Substitutions in a minibinder designed against hypoxic response protein 1

The target is hypoxic response protein 1 from Bacillota, or possibly one domain of it. The site is a mostly helical surface with adjoining loops, and the binder is an 82-residue miniprotein.

Target sequence: MKVRDIMTTSVVSLSVEDTVVKAASIMKEHNVGSVPVCQGSNVVGIITDRDITLKSVASGVNSNSQNVREVMSSDPALGSPDMSLDDASRMMSEQQIRRLPIVENQQLVGIIALGDLAVQPKSDEKAGNALSNISQQSPQQ

Starting binder sequence: SEEESDQRMVGELLRYFANRFRNYLRRDLGITASVDEVLAFFDRELDNVPRFIAILRAAGFDEEDQAALIRLLRYDRAARQQ

Co-folded model of the target and the binder:
Amino acid sequence: MKVRDIMTTSVVSLSVEDTVVKAASIMKEHNVGSVPVCQGSNVVGIITDRDITLKSVASGVNSNSQNVREVMSSDPALGSPDMSLDDASRMMSEQQIRRLPIVENQQLVGIIALGDLAVQPKSDEKAGNALSNISQQSPQQ
Amino acid sequence: SEEESDQRMVGELLRYFANRFRNYLRRDLGITASVDEVLAFFDRELDNVPRFIAILRAAGFDEEDQAALIRLLRYDRAARQQ
Repeated sequence: MKVRDIMTTSVVSLSVEDTVVKAASIMKEHNVGSVPVCQGSNVVGIITDRDITLKSVASGVNSNSQNVREVMSSDPALGSPDMSLDDASRMMSEQQIRRLPIVENQQLVGIIALGDLAVQPKSDEKAGNALSNISQQSPQQ
Repeated sequence: SEEESDQRMVGELLRYFANRFRNYLRRDLGITASVDEVLAFFDRELDNVPRFIAILRAAGFDEEDQAALIRLLRYDRAARQQ
């Protein structure tokens, strides 16, 4: 199973000219901590809530007039559609990121989140066994 | 095989969460722990999920991350028991 098989292809992104406030609004609306940034169709960065806190808010810069280009990480970790799920998981663990933009020919084609990966190990027998064990863990004091 | 790939993926995702919790312990509580010590703690906390959720919430894990971590830990425990 490859990243392309489970990735989200309807990806919300920003332009490099968008404001930091717009980035924060997208993060709030979509309940995400990071948003890919594009110049044209090319992925050129990623902006995170930590970037905004440290590079905009804490620095006293007016977020209403500041562009995401000035705040974003311009060397983001990027995946490919042909990447295996365990390779994507390793990259996300090493970089400590919850969302990995997926690019093909420098173009944003998808995004994969830890939650999408966490539900992939499926066996009706394994999942059933884990759930049936919940009753054996009834409250003990 | 697909099962071996899933087990590697689960291991990587568990290390992600363990490192995140380890950073919380160090930064907020002044506690130093290894990734393996955190993973052992997580496995023990599966025996009391309501308390584990309260601990994860205090560490800044949202509901989606709490659910993902618990699911992965259950998968890993079940795989080890086979």

Target helices contribute the hydrophobic L85, L114, L117, A118 and V119, alongside the polar D86, S89, R90 and S93. Target loops add Q96, R98 and P121. The binder meets this surface chiefly through helices 1 and 4.

All structures and binding outcomes described here come from computation, not measurement. Each round makes one substitution in the reference, meaning the best design so far, and is compared with it.

Round 1. D6M replaces an aspartate in binder helix 1 that only grazes target Q120, P121 and K122. The variant behaves as an improved binder in the prediction and becomes the reference. M6 packs against target Q120 and P121, and binder E2 gains a hydrogen bond to the backbone of target M1. A flexible, nonpolar side chain probably covers the proline ring better than a short carboxylate, which is costly to remove from water.

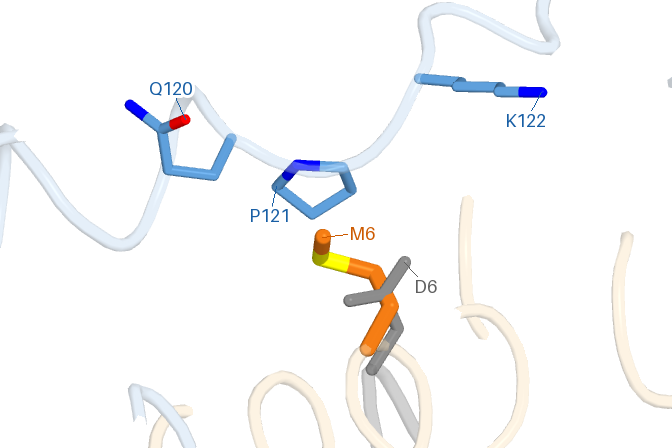
D6M beside target Q120, P121 and K122, with the old side chain gray, the new one orange and target residues blue. The close-ups each come from a single predicted structure, whose polar contacts are dashed; the description keeps to bonds found in a majority of the models.

Round 2. R8P changes a helix 1 arginine that packs against target D86 and forms a salt bridge with it. The predicted effect on binding is strongly negative, and R8 stays. P8 still touches D86, but without the salt bridge. Binder M9 trades its packing on D86 for a backbone hydrogen bond, and binder E2 loses its bond to target M1. Loss of the charge pair is a likely cause, perhaps compounded by proline's tendency to distort helices.

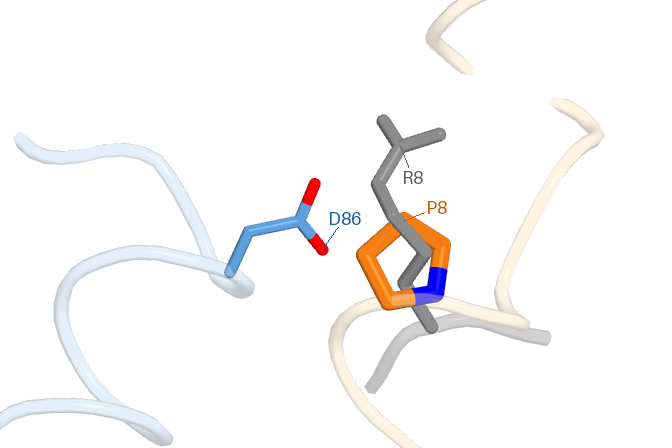
R8P beside target D86.

Round 3. A68V enlarges a helix 4 alanine that makes marginal contact with target A118. All told, the variant is predicted to bind the target more weakly, and it is dropped. V68 packs on A118, but binder L13 loses contact with target L114. Valine branches close to the backbone and fits helices poorly, so it may disturb the neighboring packing.

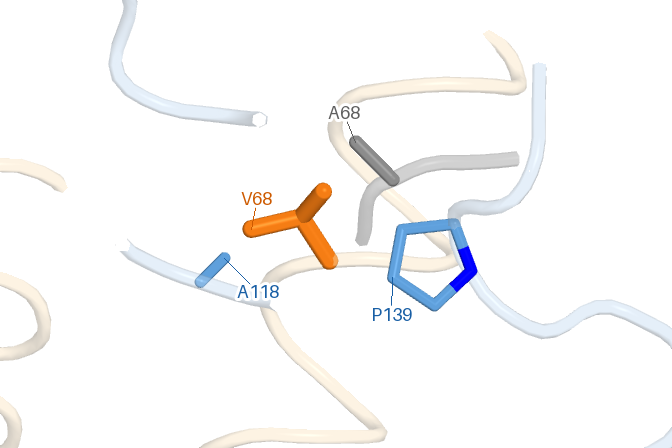
A68V with target A118 and P139.

Round 4. R71T shortens a helix 4 arginine that packs on target V119 and hydrogen-bonds to the backbone of target A118 and P121. According to the prediction, R71T likely disfavors complex formation by a wide margin, and R71 is kept. T71 only packs on target K122. Binder A78 picks up target A130, while the bond from binder E2 to target M1 disappears. Threonine presumably lacks the reach to serve the backbone carbonyls that arginine engages.

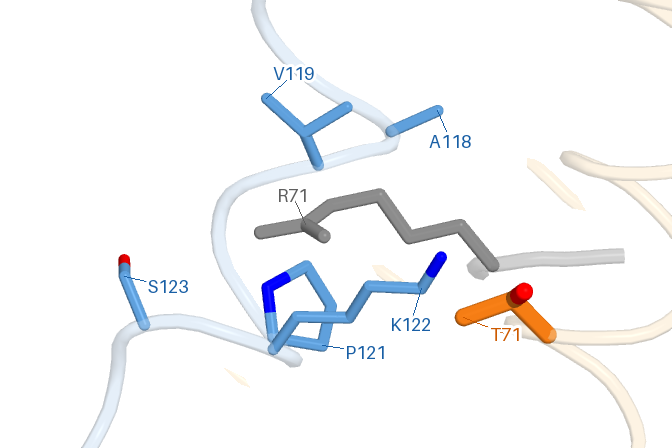
R71T among target A118, V119, P121, K122 and S123.

Round 5. E12F replaces a helix 1 glutamate that lies against target S89 and R90, with a backbone hydrogen bond to target S93. The modelled variant behaves as a better binder and is adopted, making D6M/E12F the reference. F12 keeps these contacts and extends to target D86, although binder Y16 loses a backbone hydrogen bond to target Q96. The broad ring plausibly covers this face of the target helix more fully. An acid near D86 is also removed.

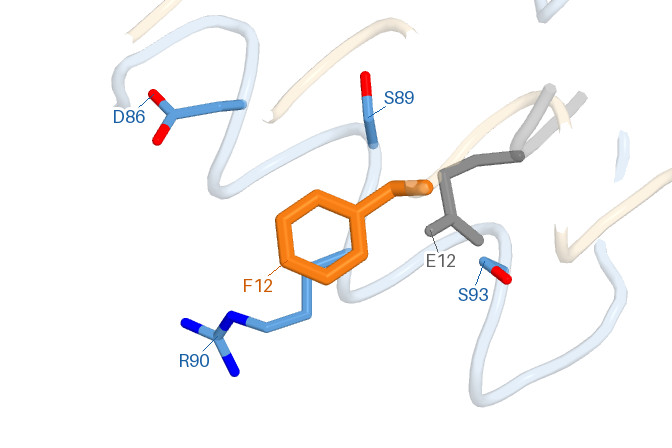
E12F against target D86, S89, R90 and S93.

Round 6. R8M exchanges the arginine that pairs with target D86 for a long, uncharged side chain. The computed effect on binding is sharply negative, and the reference is unchanged. No reliable bound arrangement emerges, so contacts cannot be assigned to M8. Because methionine suits helices well, the result suggests that the charge matters here, quite apart from any backbone strain caused by proline.

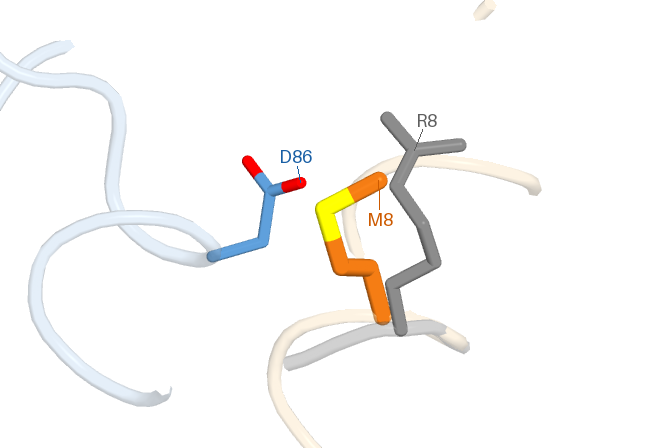
R8M near target D86, with the variant superimposed on the earlier design's pose.

Round 7. A58R places a long, basic side chain in binder helix 3, where alanine has no persistent contact with the target. Overall, the variant is predicted to bind about as well as the reference, and it is not carried forward. R58 finds no steady partner on the target either. The position apparently lies too far from the site for the added charge to count.

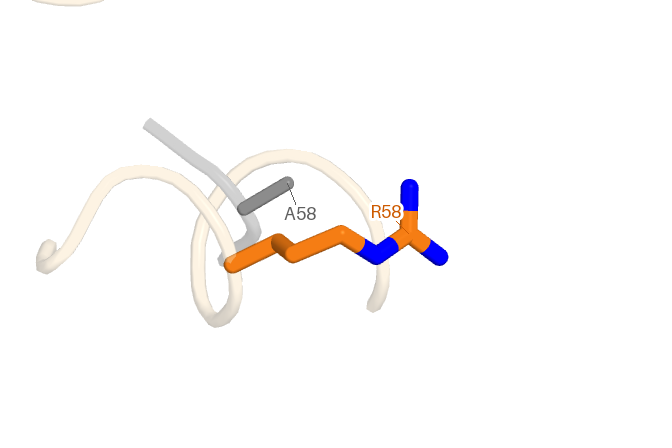
A58R, with no target residue near enough to be drawn.

Round 8. R8H puts histidine in place of the helix 1 arginine that forms the salt bridge to target D86. In the model, R8H likely disfavors complex formation, and arginine is retained. H8 packs on D86 but forms no salt bridge. Histidine is shorter and mostly uncharged at neutral pH. It costs less than proline or methionine, but all three results point to the value of the charge pair.

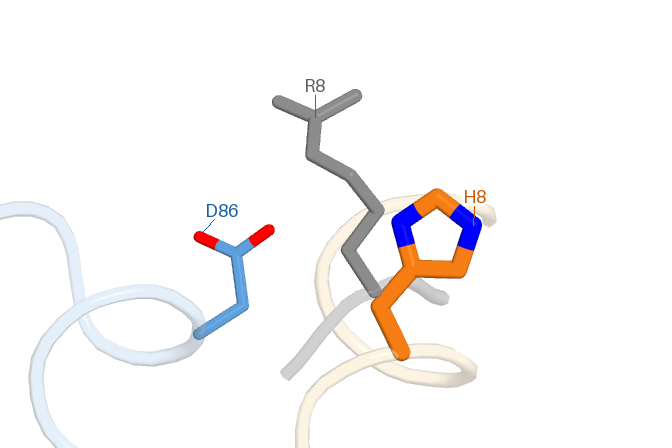
R8H beside target D86.

Round 9. L13Y alters a helix 1 leucine seated against target S89, L114 and L117. The variant behaves as a severely compromised binder in the prediction and is set aside. The complex cannot be modelled with confidence. Leucine occupies a largely hydrophobic patch at the center of the site, which probably has no room for a larger, rigid ring and its polar hydroxyl.

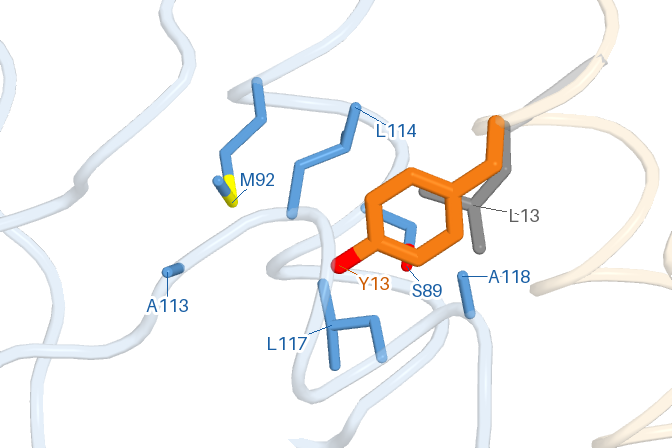
L13Y superimposed on the earlier design's pose, among target S89, M92, L114, L117 and A118.

Round 10. A68L changes the helix 4 alanine that just brushes target A118. The predicted effect on binding is roughly neutral, so A68 remains. L68 packs on A118, and binder Y16 regains its backbone hydrogen bond to target Q96, with no evident net benefit. Since leucine is tolerated, the penalty for valine more likely reflects its branching than its bulk.

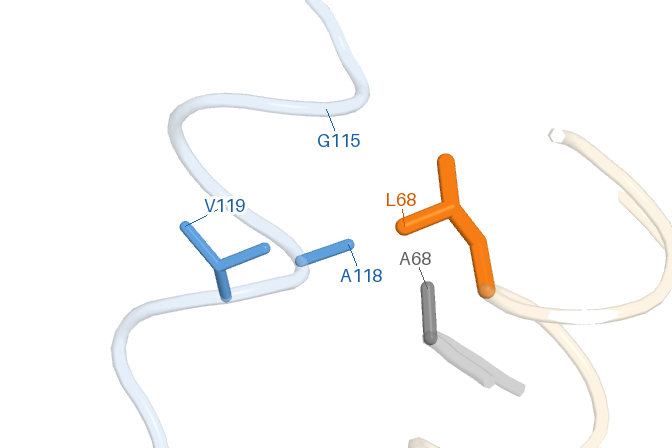
A68L near target G115, A118 and V119.

Round 11. F12L removes the helix 1 ring that rests on target D86, S89 and R90. All told, the variant is expected to bind the target far more weakly, and F12 is kept. L12 touches the same residues and retains the backbone hydrogen bond to target S93. Binder R8 stops packing on D86, while binder Y16 regains its bond to target Q96. These changes do not readily explain so large a loss, but a flat ring may cover the surface and support R8 better than leucine.

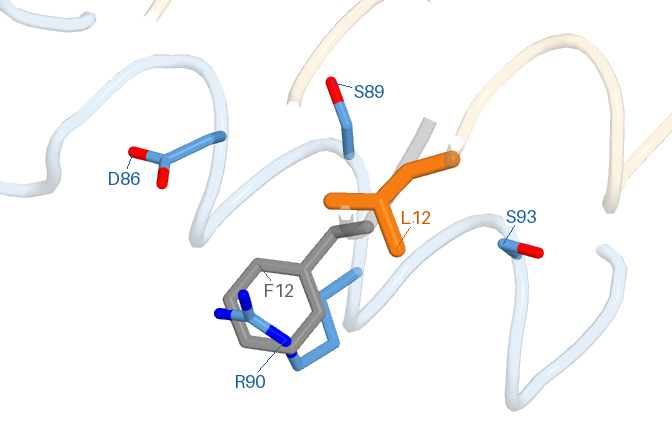
F12L against target D86, S89, R90 and S93.

Round 12. R71Q replaces the helix 4 arginine, which in the current reference hydrogen-bonds to target S123 and to the backbone of target A118, V119 and P121. It also packs on V119 and S123. By prediction, R71Q likely hinders complex formation, and it is not adopted. Q71 retains only the bond to P121, and binder Y75 gains packing on S123. The amide seems to substitute in part, but cannot span the backbone as a guanidinium group does.

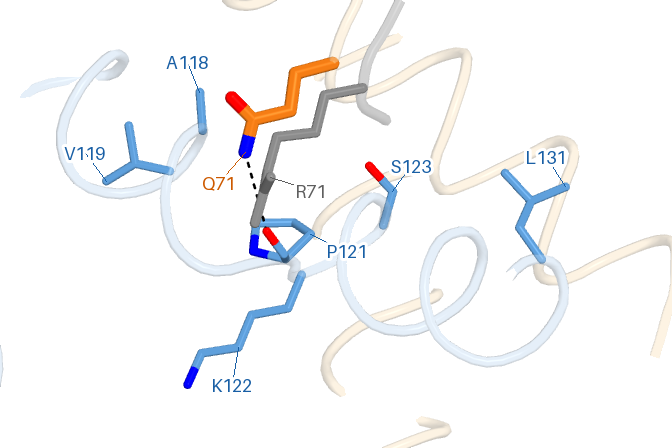
R71Q among target A118, V119, P121, K122, S123 and L131.

Round 13. F12Y adds a hydroxyl to the helix 1 ring lying on target D86, S89 and R90. In the model, the variant behaves as a binder about equivalent to the reference, which keeps F12. Y12 makes the same contacts, including the backbone hydrogen bond to target S93, and its hydroxyl adds none. Set beside the glutamate and leucine results, this suggests that the aromatic ring is the useful feature.

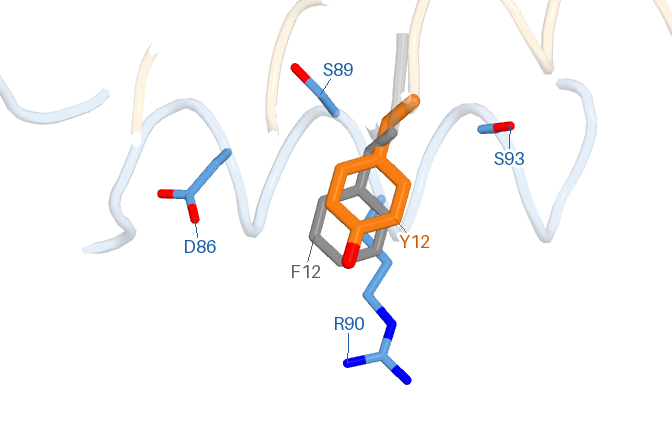
F12Y against target D86, S89, R90 and S93.

Round 14. Y16L replaces a helix 1 tyrosine that packs on target S93, Q96 and L114 and shares a backbone hydrogen bond with S93. The effect on predicted binding is markedly negative, so Y16 stays. The variant yields no dependable binding pose. Tyrosine bridges hydrophobic and polar parts of the site, which the shorter, wholly nonpolar leucine presumably cannot do. This substitution does not separate the role of the ring from that of the hydroxyl.

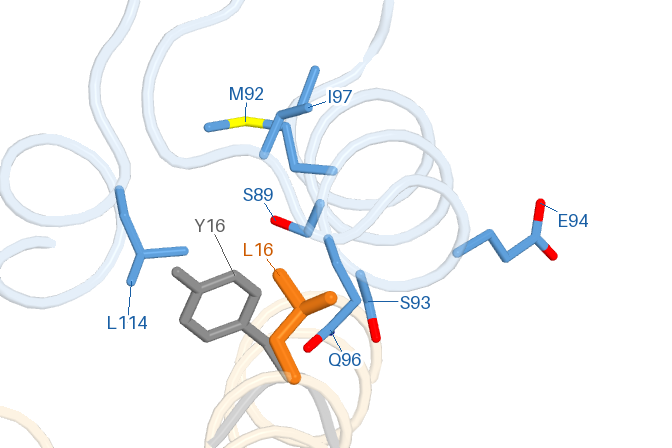
Y16L superimposed on the earlier design's pose, near target S93, Q96, I97 and L114.

Round 15. N23R lengthens a helix 1 asparagine that has no consistent contact with the target. On balance, the variant is predicted to bind much as the reference does, and it is not retained. R23 reaches target Q96, packing against it and forming a hydrogen bond. At the edge of the site, such a bond may barely repay the cost of displacing water and immobilizing a long side chain.

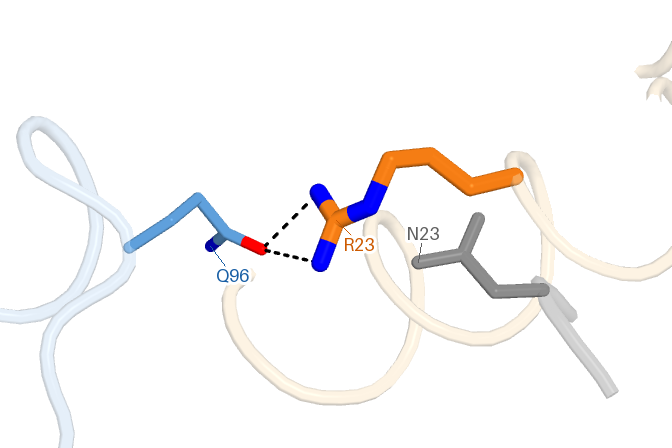
N23R beside target Q96.

Round 16. R71W substitutes a large aromatic for the helix 4 arginine bonded to target S123 and the backbone of target A118, V119 and P121. The prediction is that R71W strongly disfavors complex formation, and R71 again remains. W71 packs on target P121 and L131, and binder A78 on target I134, but the arginine's hydrogen bonds are gone. As with threonine, new packing appears unable to replace those polar interactions.

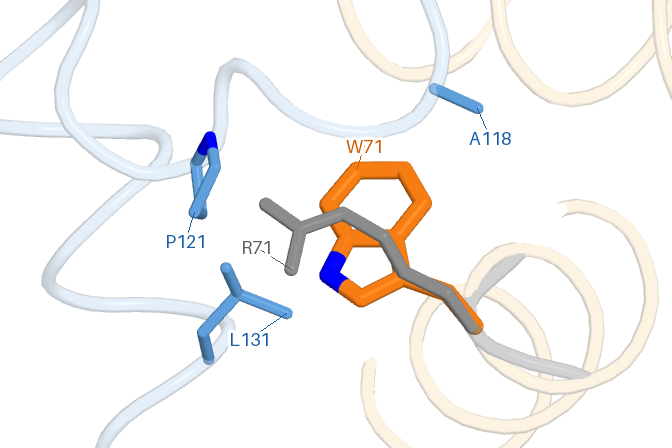
R71W with target A118, P121 and L131, with the old binder superimposed on the new pose.

Round 17. R15Y changes a helix 1 arginine that only skims target S93. The variant behaves as a weaker binder in the prediction and is discarded. Y15 likewise makes little contact with S93, but the binder shifts its position on the target. The local contacts explain neither the shift nor the loss.

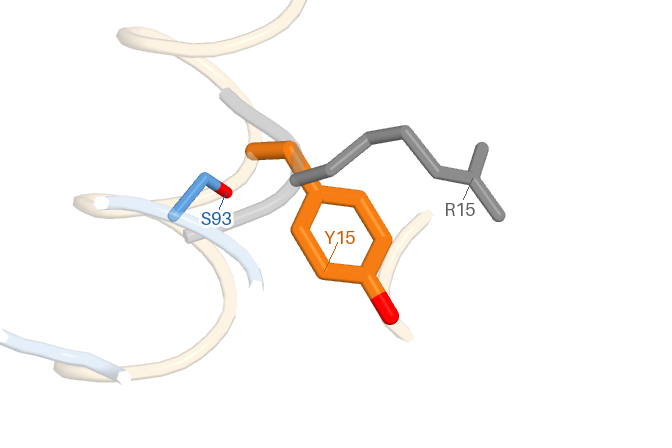
R15Y near target S93.

Round 18. R20Q neutralizes a helix 1 arginine that sits close to the like-charged target R98. The predicted effect on binding is positive, and the variant becomes the reference. Q20 hydrogen-bonds to target Q96. The gain probably reflects relief of charge repulsion, the new bond, or both, since the substitution brings them together.

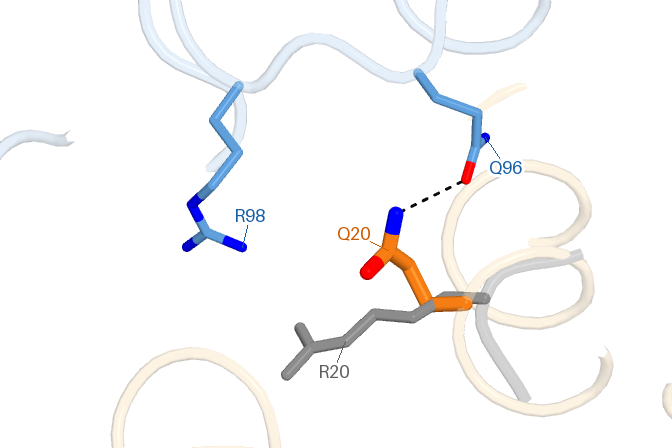
R20Q with target Q96 and R98.

The best design overall is D6M/E12F/R20Q. It is predicted to bind far better than the starting design, and its interface is modelled with confidence.

Final binder sequence: SEEESMQRMVGFLLRYFANQFRNYLRRDLGITASVDEVLAFFDRELDNVPRFIAILRAAGFDEEDQAALIRLLRYDRAARQQ

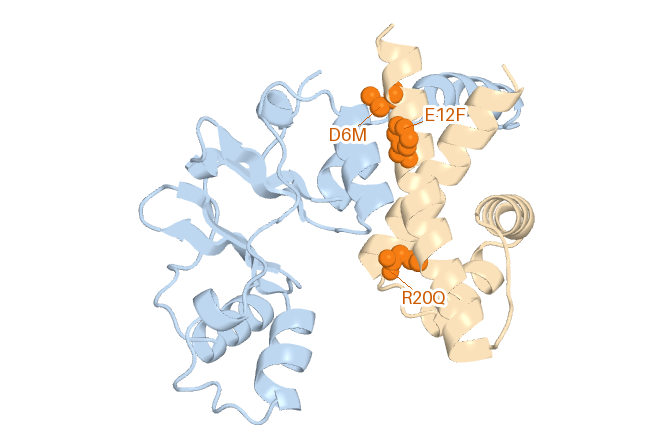
The final complex, with the target pale blue, the binder pale orange and the side chains that differ from the start shown as orange spheres.

For this target, the predictions favor a binder whose helix 1 lays nonpolar side chains across L85, L114, L117, A118 and P121. Binder M9, V10, L13 and F17 supply that packing, supported by L72 and Y75 from helix 4, although only L13 among these was varied. Methionine at binder position 6 extends the coverage over target Q120 and P121. Position 12 does best with phenylalanine or tyrosine over target D86, S89 and R90, and position 16 favors tyrosine reaching from target L114 to Q96.

Around this core, the predictions favor arginine at binder position 8 to pair with target D86, and at position 71 to bond with the target backbone at A118, V119 and P121. Near target R98, they prefer neutral glutamine to arginine at position 20, while binder D65 supplies a salt bridge.

The changes predicted to weaken binding are loss of arginine at binder position 8 or 71, leucine at 12 or 16, tyrosine at 13 or 15, and valine at 68. Arginine at 23 or 58 and leucine at 68 bring no clear predicted benefit, so an added contact or charge is not in itself a reason to expect tighter binding.